The target is a DUF1330 domain-containing protein from Litoribrevibacter: MAYEIHVGVRVEDEAGYQAYREGMYPILQKYQGDFVFDLSVDKLLKSPLEEAVNRVFIIRFCDQAKKEAFFSDPEYLAVRQQYFEPSVGYSAMLRAYDVESGIEG

The starting binder is a nanobody: QVQLQESGGGLVQPGGSLRLSCIASGRTDSIITVGWFRQVPGKERTFVSGIRLDDDSTYYVNSVKGRFTISRDRAKNTVYLQMNSLKPEDTAVYYCAAVVLGSFNLYWGQGTQVTVSS

This is the structural model for those sequences.
Amino acid sequence: MAYEIHVGVRVEDEAGYQAYREGMYPILQKYQGDFVFDLSVDKLLKSPLEEAVNRVFIIRFCDQAKKEAFFSDPEYLAVRQQYFEPSVGYSAMLRAYDVESGIEG
Amino acid sequence: QVQLQESGGGLVQPGGSLRLSCIASGRTDSIITVGWFRQVPGKERTFVSGIRLDDDSTYYVNSVKGRFTISRDRAKNTVYLQMNSLKPEDTAVYYCAAVVLGSFNLYWGQGTQVTVSS
Repeated sequence: MAYEIHVGVRVEDEAGYQAYREGMYPILQKYQGDFVFDLSVDKLLKSPLEEAVNRVFIIRFCDQAKKEAFFSDPEYLAVRQQYFEPSVGYSAMLRAYDVESGIEG
Repeated sequence: QVQLQESGGGLVQPGGSLRLSCIASGRTDSIITVGWFRQVPGKERTFVSGIRLDDDSTYYVNSVKGRFTISRDRAKNTVYLQMNSLKPEDTAVYYCAAVVLGSFNLYWGQGTQVTVSS
């Protein structure tokens, strides 16, 4: 089966956020994770979030244990602190769940 | 709930050493990774080093490699940062933080001041 997380963020520094994606992606691959969706959001029509977001993405892992290992990897924490935190003004994990198969596209 | 308390900071001359401690209490069995961070007033908090508690694997930023060593004592629920060959640029408030199973955000300690000055 698979495990997916939905994340929404408000990117405030595009160059810094791009550096985050470049730094984090090899680490994500170490845990067999990958993006299923990665969306630039122009207009938020309905949202349960406390603040607006302009980027929404889904990351899939083979299971929850891989997701937990990725987000707790000390190298990932270094990349997150250096690039993500200064570039993002808001972030929220919208949903996290097990799936039998993801969205096919 | 997880609580973290740092200790071991102080004033030291360049070239000196300090050992910081991060003592965890509460639901310590849910802690996956502990990291050390530091913050200079007026600047962003930055990562220093981390240790993954299931296999004791470690990571260091380049500016501290070879000078700092992260370690832990499982019986005391304590993570240490041994800081050797200290430089004035290591002056900061040092925070420990924990990644907790199922949590989105980190759990932070209160910080301990390290000052490296002649």

The site is mostly helical, centered on the target's stretch from E68 to Q81. The nanobody meets it with its three binding loops, CDR1 to CDR3, and several framework residues. Numbering runs sequentially along each chain, not by an antibody scheme.

Each round makes one or more swaps in the best design so far, called the reference. All structures and outcomes here are computed, and none is measured.

## Round 1: R52N

What happens when CDR2 takes the swap R52N?

Result: Binding is predicted to weaken greatly. The binder's R52 hydrogen-bonds to the target's Y31, S72 and A69 backbone, forms a salt bridge with D73 and rests against P74. Short, neutral asparagine probably cannot span that network, and the variant has no reliable placement.

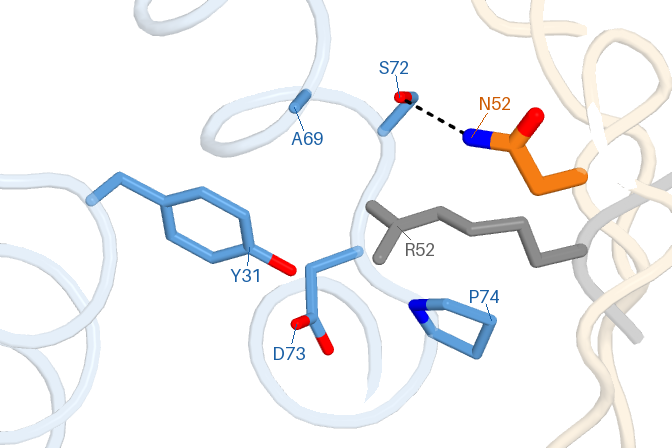
R52N, with the old side chain in gray, the new one in orange, and target residues Y31, A69, S72, D73 and P74 in blue. Here and below, any dashes link polar atoms that lie close in one sampled model; a bond that most other predictions lack is treated as absent in the text.

## Round 2: Y59W and F104Y

How do two aromatic swaps fare, Y59W in CDR2 and F104Y in CDR3?

Result: The pair is expected to reduce affinity sharply. In the reference, Y59 lies across the target's P74, E75 and A78, while F104 meets its S91 and M93. Both side chains grow, but the modelled complex is too uncertain to show which causes trouble.

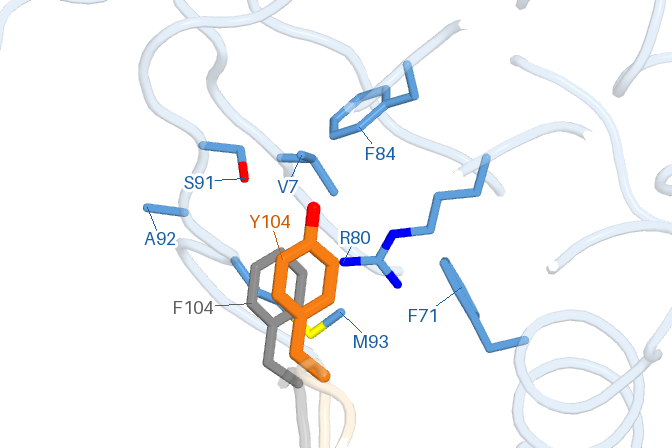
F104Y among target residues including F71, R80, F84, S91 and M93.

## Round 3: I51L and G102P

What about I51L in CDR2 with G102P in CDR3?

Result: Much weaker binding is predicted, with no dependable structure. The original residues only graze the target, I51 at P74 and G102 at E68, so lost contacts explain little. Proline may forbid a loop shape that glycine allows, though its effect is not isolated.

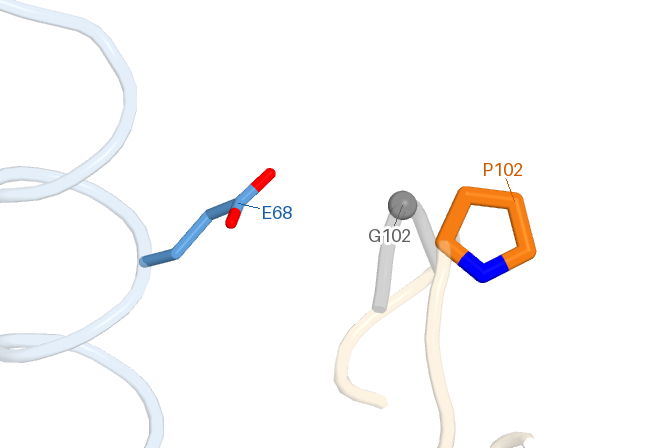
G102P beside the target's E68.

## Round 4: V99A

What does V99A do in CDR3?

Result: It is predicted to weaken binding. Valine touches the target's S72 and L77, whereas alanine reaches only S72. The binder's R52 also loses its hydrogen bond to S72 and its packing against D73, although F104 gains the target's F71 and R80. Uncovering hydrophobic L77 is a plausible cost.

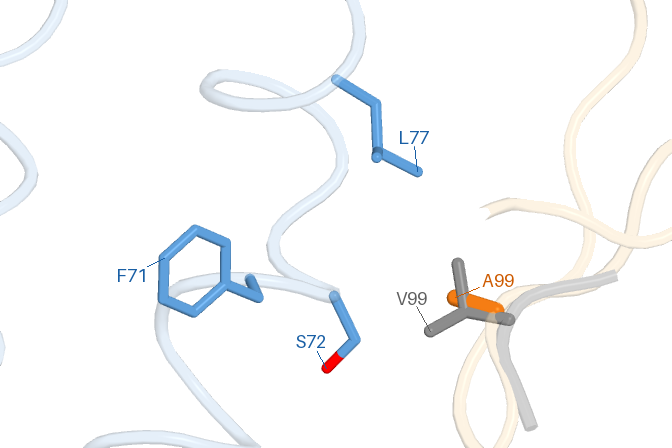
V99A with the target's F71, S72 and L77.

## Round 5: I32L

Does I32L in CDR1 make a difference?

Result: The swap is expected to enhance affinity, and it joins the reference. Both side chains sit against the target's S72, so the contacts do not explain the gain. Leucine branches farther from the backbone, which might suit the loop better.

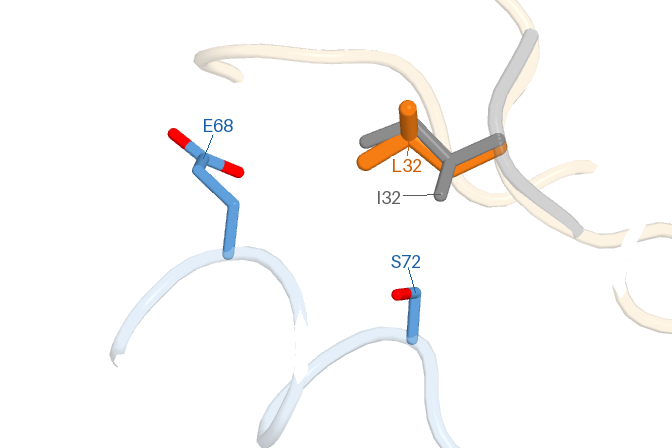
I32L near the target's E68 and S72.

## Round 6: R52F and L106Q

How does the design respond to R52F in CDR2 and L106Q in CDR3?

Result: Predicted affinity falls steeply, and the binder finds no convincing position. Phenylalanine cannot supply arginine's hydrogen bonds to the target's Y31, S72 and A69. L106 only brushes the target's L77, making R52F the likelier cause, though either swap could contribute.

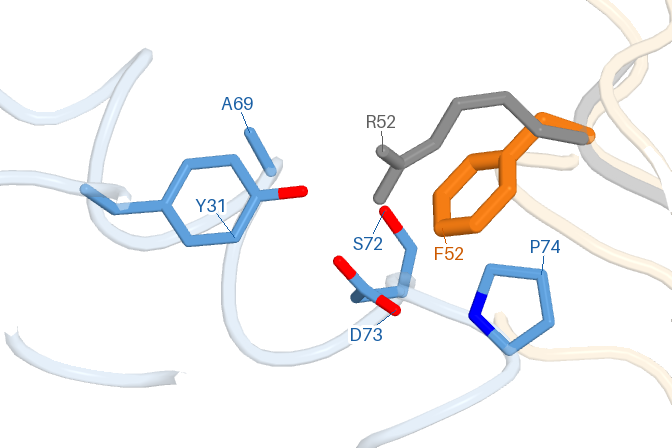
R52F, laid onto the earlier design's pose, with the target's Y31, A69, S72, D73 and P74.

## Round 7: R52H and Y59F

What comes of pairing R52H with Y59F in CDR2?

Result: Together they are predicted to weaken binding severely. F59 keeps tyrosine's contacts with the target's P74, E75 and A78. H52, however, makes none of arginine's hydrogen bonds and only skims the target's S72 and P74. Histidine is polar, but seems to lack the reach.

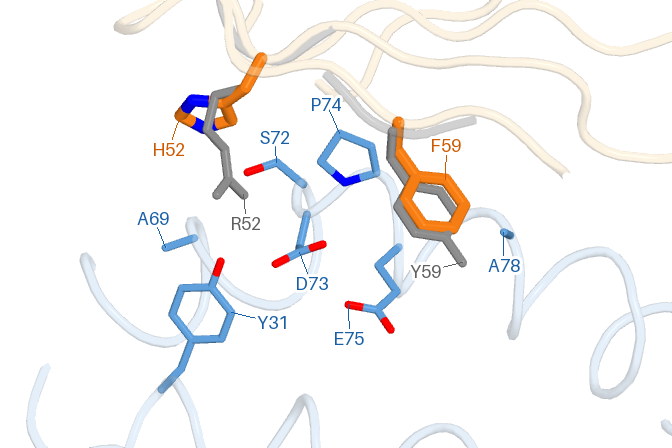
R52H and Y59F with target residues including Y31, S72, P74, E75 and A78.

## Round 8: F104Y

What does F104Y in CDR3 do alone?

Result: Expected affinity is about the same, and the reference keeps F104. Tyrosine retains the target's S91 and M93, adding a hydrogen bond to S91 and contact with A92. The new bond may merely repay the cost of taking the hydroxyl out of water. In hindsight, Y59W looks like the problem in round 2.

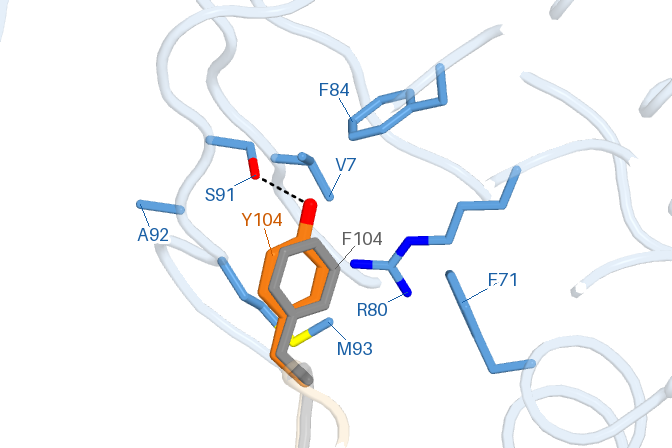
F104Y with target residues including S91, A92 and M93.

## Round 9: T33R and G50E

What if CDR1 takes T33R and CDR2 takes G50E?

Result: A large loss of affinity is predicted, and the binder's placement becomes uncertain. T33 normally hydrogen-bonds to the backbone of the target's S72, while G50 sits just within reach of P74. Long, charged side chains may not fit where these small residues approach the target.

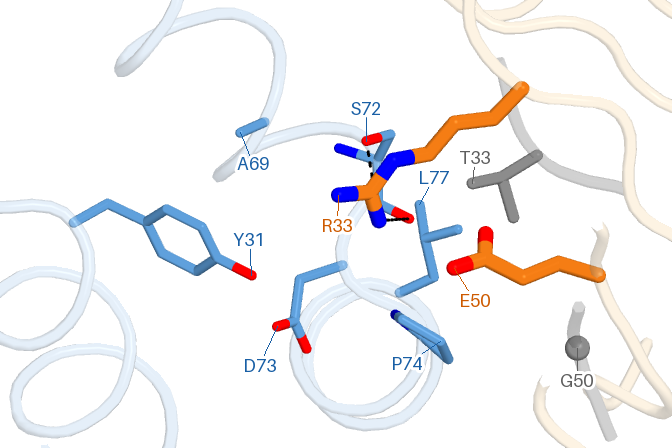
T33R and G50E with target residues including S72, D73, P74 and L77.

## Round 10: G50Y

How does G50Y fare in CDR2?

Result: This swap is expected to reduce affinity greatly. No trustworthy complex emerges, but here a single position is responsible. Glycine probably leaves room for the target's P74, room that a tyrosine ring would fill.

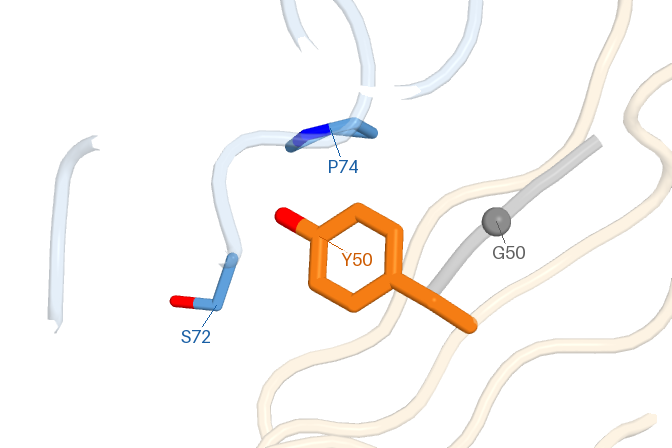
G50Y beside the target's S72 and P74.

## Round 11: S57L and S103E

What follows from S57L in CDR2 and S103E in CDR3?

Result: The pair is predicted to strengthen binding, and both swaps enter the reference. Neither serine has a lasting target contact. L57 now rests on the target's P74, a reasonable match of nonpolar surfaces, while E103 finds no steady partner.

Elsewhere, the binder's F104 trades the target's M93 for F71 and R80. R52 now leans on S72 without hydrogen-bonding to it, and no longer lies against D73. The leucine contact is a tempting explanation, but neither swap is tested alone.

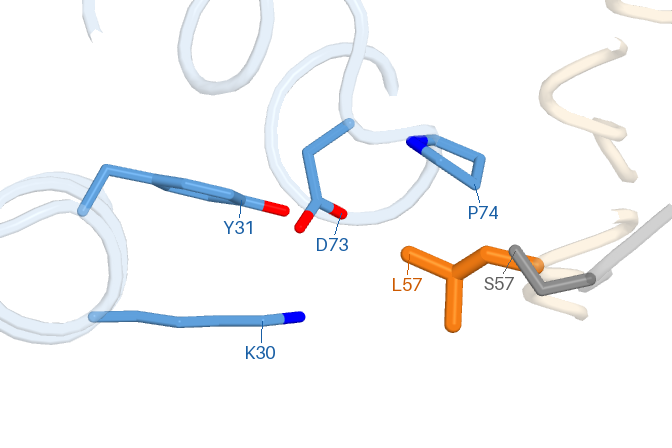
S57L with the target's K30, Y31, D73 and P74.

## Round 12: L32G

What happens when L32G removes a CDR1 side chain?

Result: Predicted binding is essentially unchanged, so L32 stays. Glycine hardly reaches the target's S72. Meanwhile the binder's F37 and L106 gain contact with the target's L77, and its F47 loses P74. Leucine's bulk seems dispensable, so round 5 may owe more to removing isoleucine.

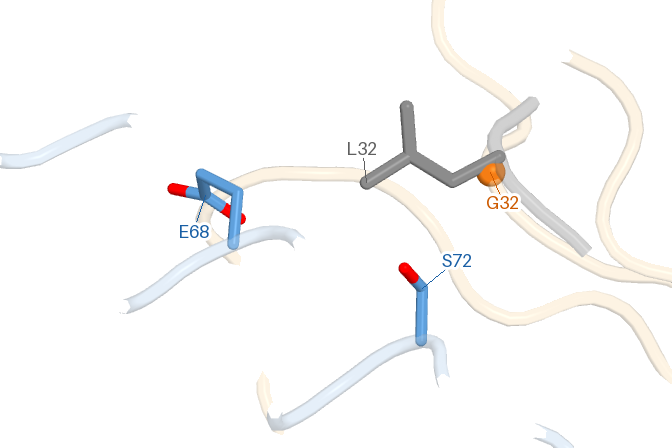
L32G near the target's E68 and S72.

## Round 13: R52M

How does R52M in CDR2 compare with the reference?

Result: It is expected to reduce affinity drastically. Methionine touches the target's P74 but loses the hydrogen bonds to Y31 and the A69 backbone. The binder's L57 also leaves P74, and F104 loses its contact with F71 and backbone hydrogen bond to R80. Length without arginine's polar tip appears insufficient.

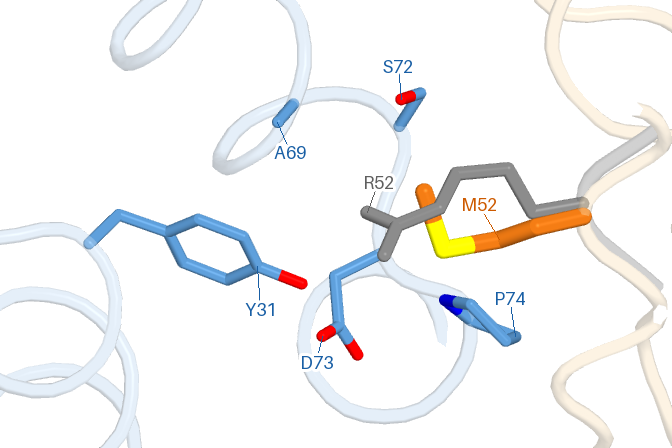
R52M with the target's Y31, A69, S72, D73 and P74.

## Round 14: V99H and L106K

What do V99H and L106K do together in CDR3?

Result: They are predicted to weaken binding greatly, leaving no credible arrangement of the complex. In the reference, V99 meets the target's S72 and L77, and L106 now lies against its R80. Histidine may crowd the first spot, and lysine may be repelled at the second.

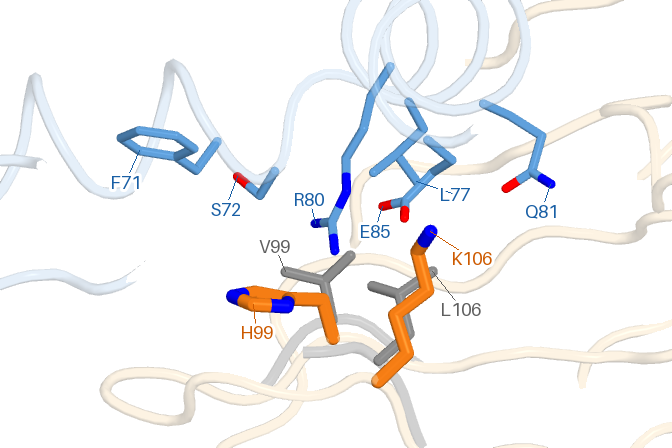
V99H and L106K, laid onto the earlier design's pose, with target residues including S72, L77 and R80.

## Round 15: G50R and F104L

What about G50R in CDR2 with F104L in CDR3?

Result: Expected affinity drops sharply, and the binder cannot be placed with confidence. Arginine may crowd the target's P74, as suspected for other replacements of G50. Leucine also removes the ring that lies against the target's F71, R80 and F84. The two effects cannot be separated.

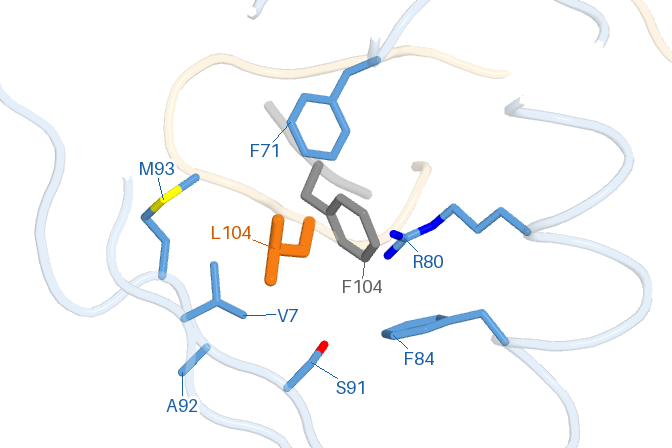
F104L among target residues including F71, R80 and F84.

## Round 16: D29S

Does D29S in CDR1 make a difference?

Result: Little change in binding is predicted, and the reference keeps D29. Neither residue holds a steady contact with the target, which probably explains why removing the charge matters so little.

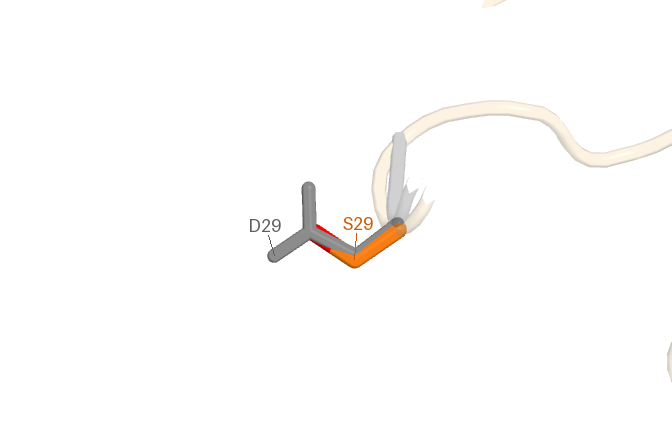
D29S, with no target residue close enough to be drawn.

## Round 17: L57V and L106R

How do L57V in CDR2 and L106R in CDR3 fare?

Result: The combination is predicted to weaken binding severely. The binder sits differently, with V57 away from the target's P74 and only grazing Q81. R106 forms a salt bridge with the target's E85 but lies near the positive R80. Repulsion and lost leucine packing may outweigh the new bridge.

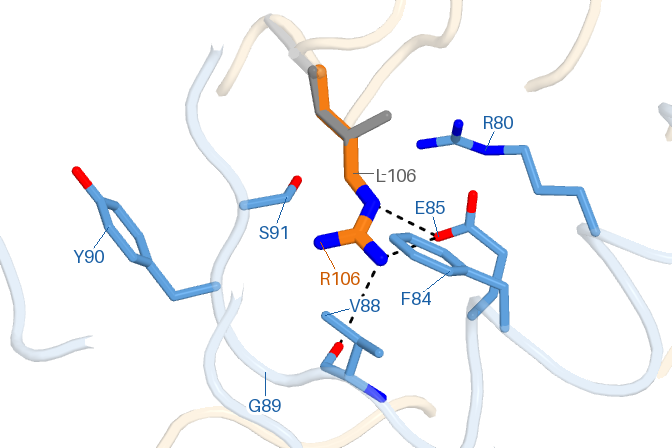
L106R, with the old binder laid onto the new pose, near target residues including R80, F84 and E85.

## Round 18: L106S

What is the effect of L106S in CDR3?

Result: The swap is expected to reduce affinity. Serine gives up leucine's contact with the target's R80. In the binder's framework, R45 loses its backbone hydrogen bond to Q81, and F47 loses P74 and Q81. New contacts from T33, F37 and F104 apparently do not compensate, suggesting that L106 helps seat the wider interface.

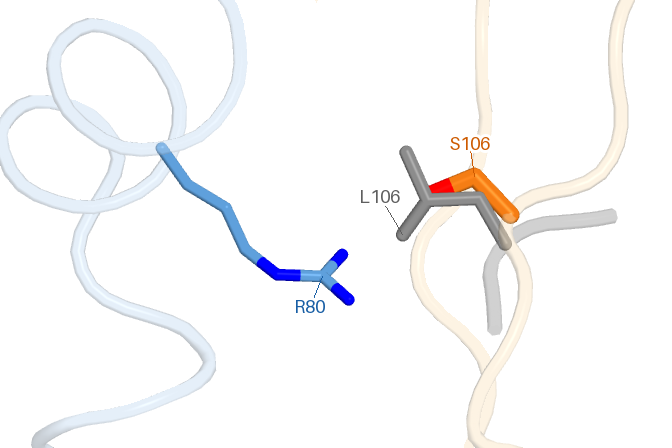
L106S beside the target's R80.

## The final design

The best design is the reference from round 11, carrying I32L, S57L and S103E, and it is predicted to bind much more strongly than the starting nanobody.

Its sequence is: QVQLQESGGGLVQPGGSLRLSCIASGRTDSILTVGWFRQVPGKERTFVSGIRLDDDLTYYVNSVKGRFTISRDRAKNTVYLQMNSLKPEDTAVYYCAAVVLGEFNLYWGQGTQVTVSS

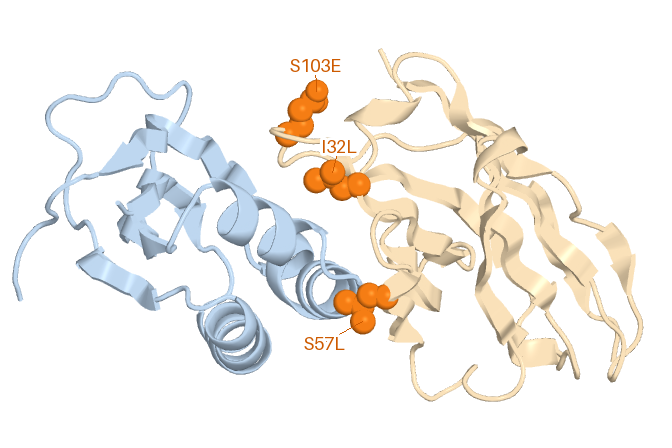
The final complex, with the target in pale blue, the binder in pale orange, and the I32L, S57L and S103E side chains as orange spheres.

## What this target wants

The predictions favor arginine at binder position 52, reaching the target's Y31 and A69 backbone. Every design that replaces it fares far worse. They also favor nonpolar contact along the target's helix: V99 on L77, L106 on R80 and, less certainly, L57 on P74, which arrives together with E103. Position 104 accepts phenylalanine or tyrosine, with the final F104 lying against the target's F71, R80 and F84.

The binder's T33 hydrogen-bonds to the target's S72 backbone, and Y59 covers P74, E75 and A78, though neither is changed alone. Framework residues F37, E44, R45 and F47 also make contacts but remain untested. Positions 29 and 32 appear more forgiving.

The predictions argue against bulk at G50 and against trimming V99 or L106. Paired swaps also cast doubt on tryptophan at 59, proline at 102 and positive charge at 106. The favored binder keeps its arginine's hydrogen bonds, covers the helix with nonpolar side chains and leaves room for the target's P74.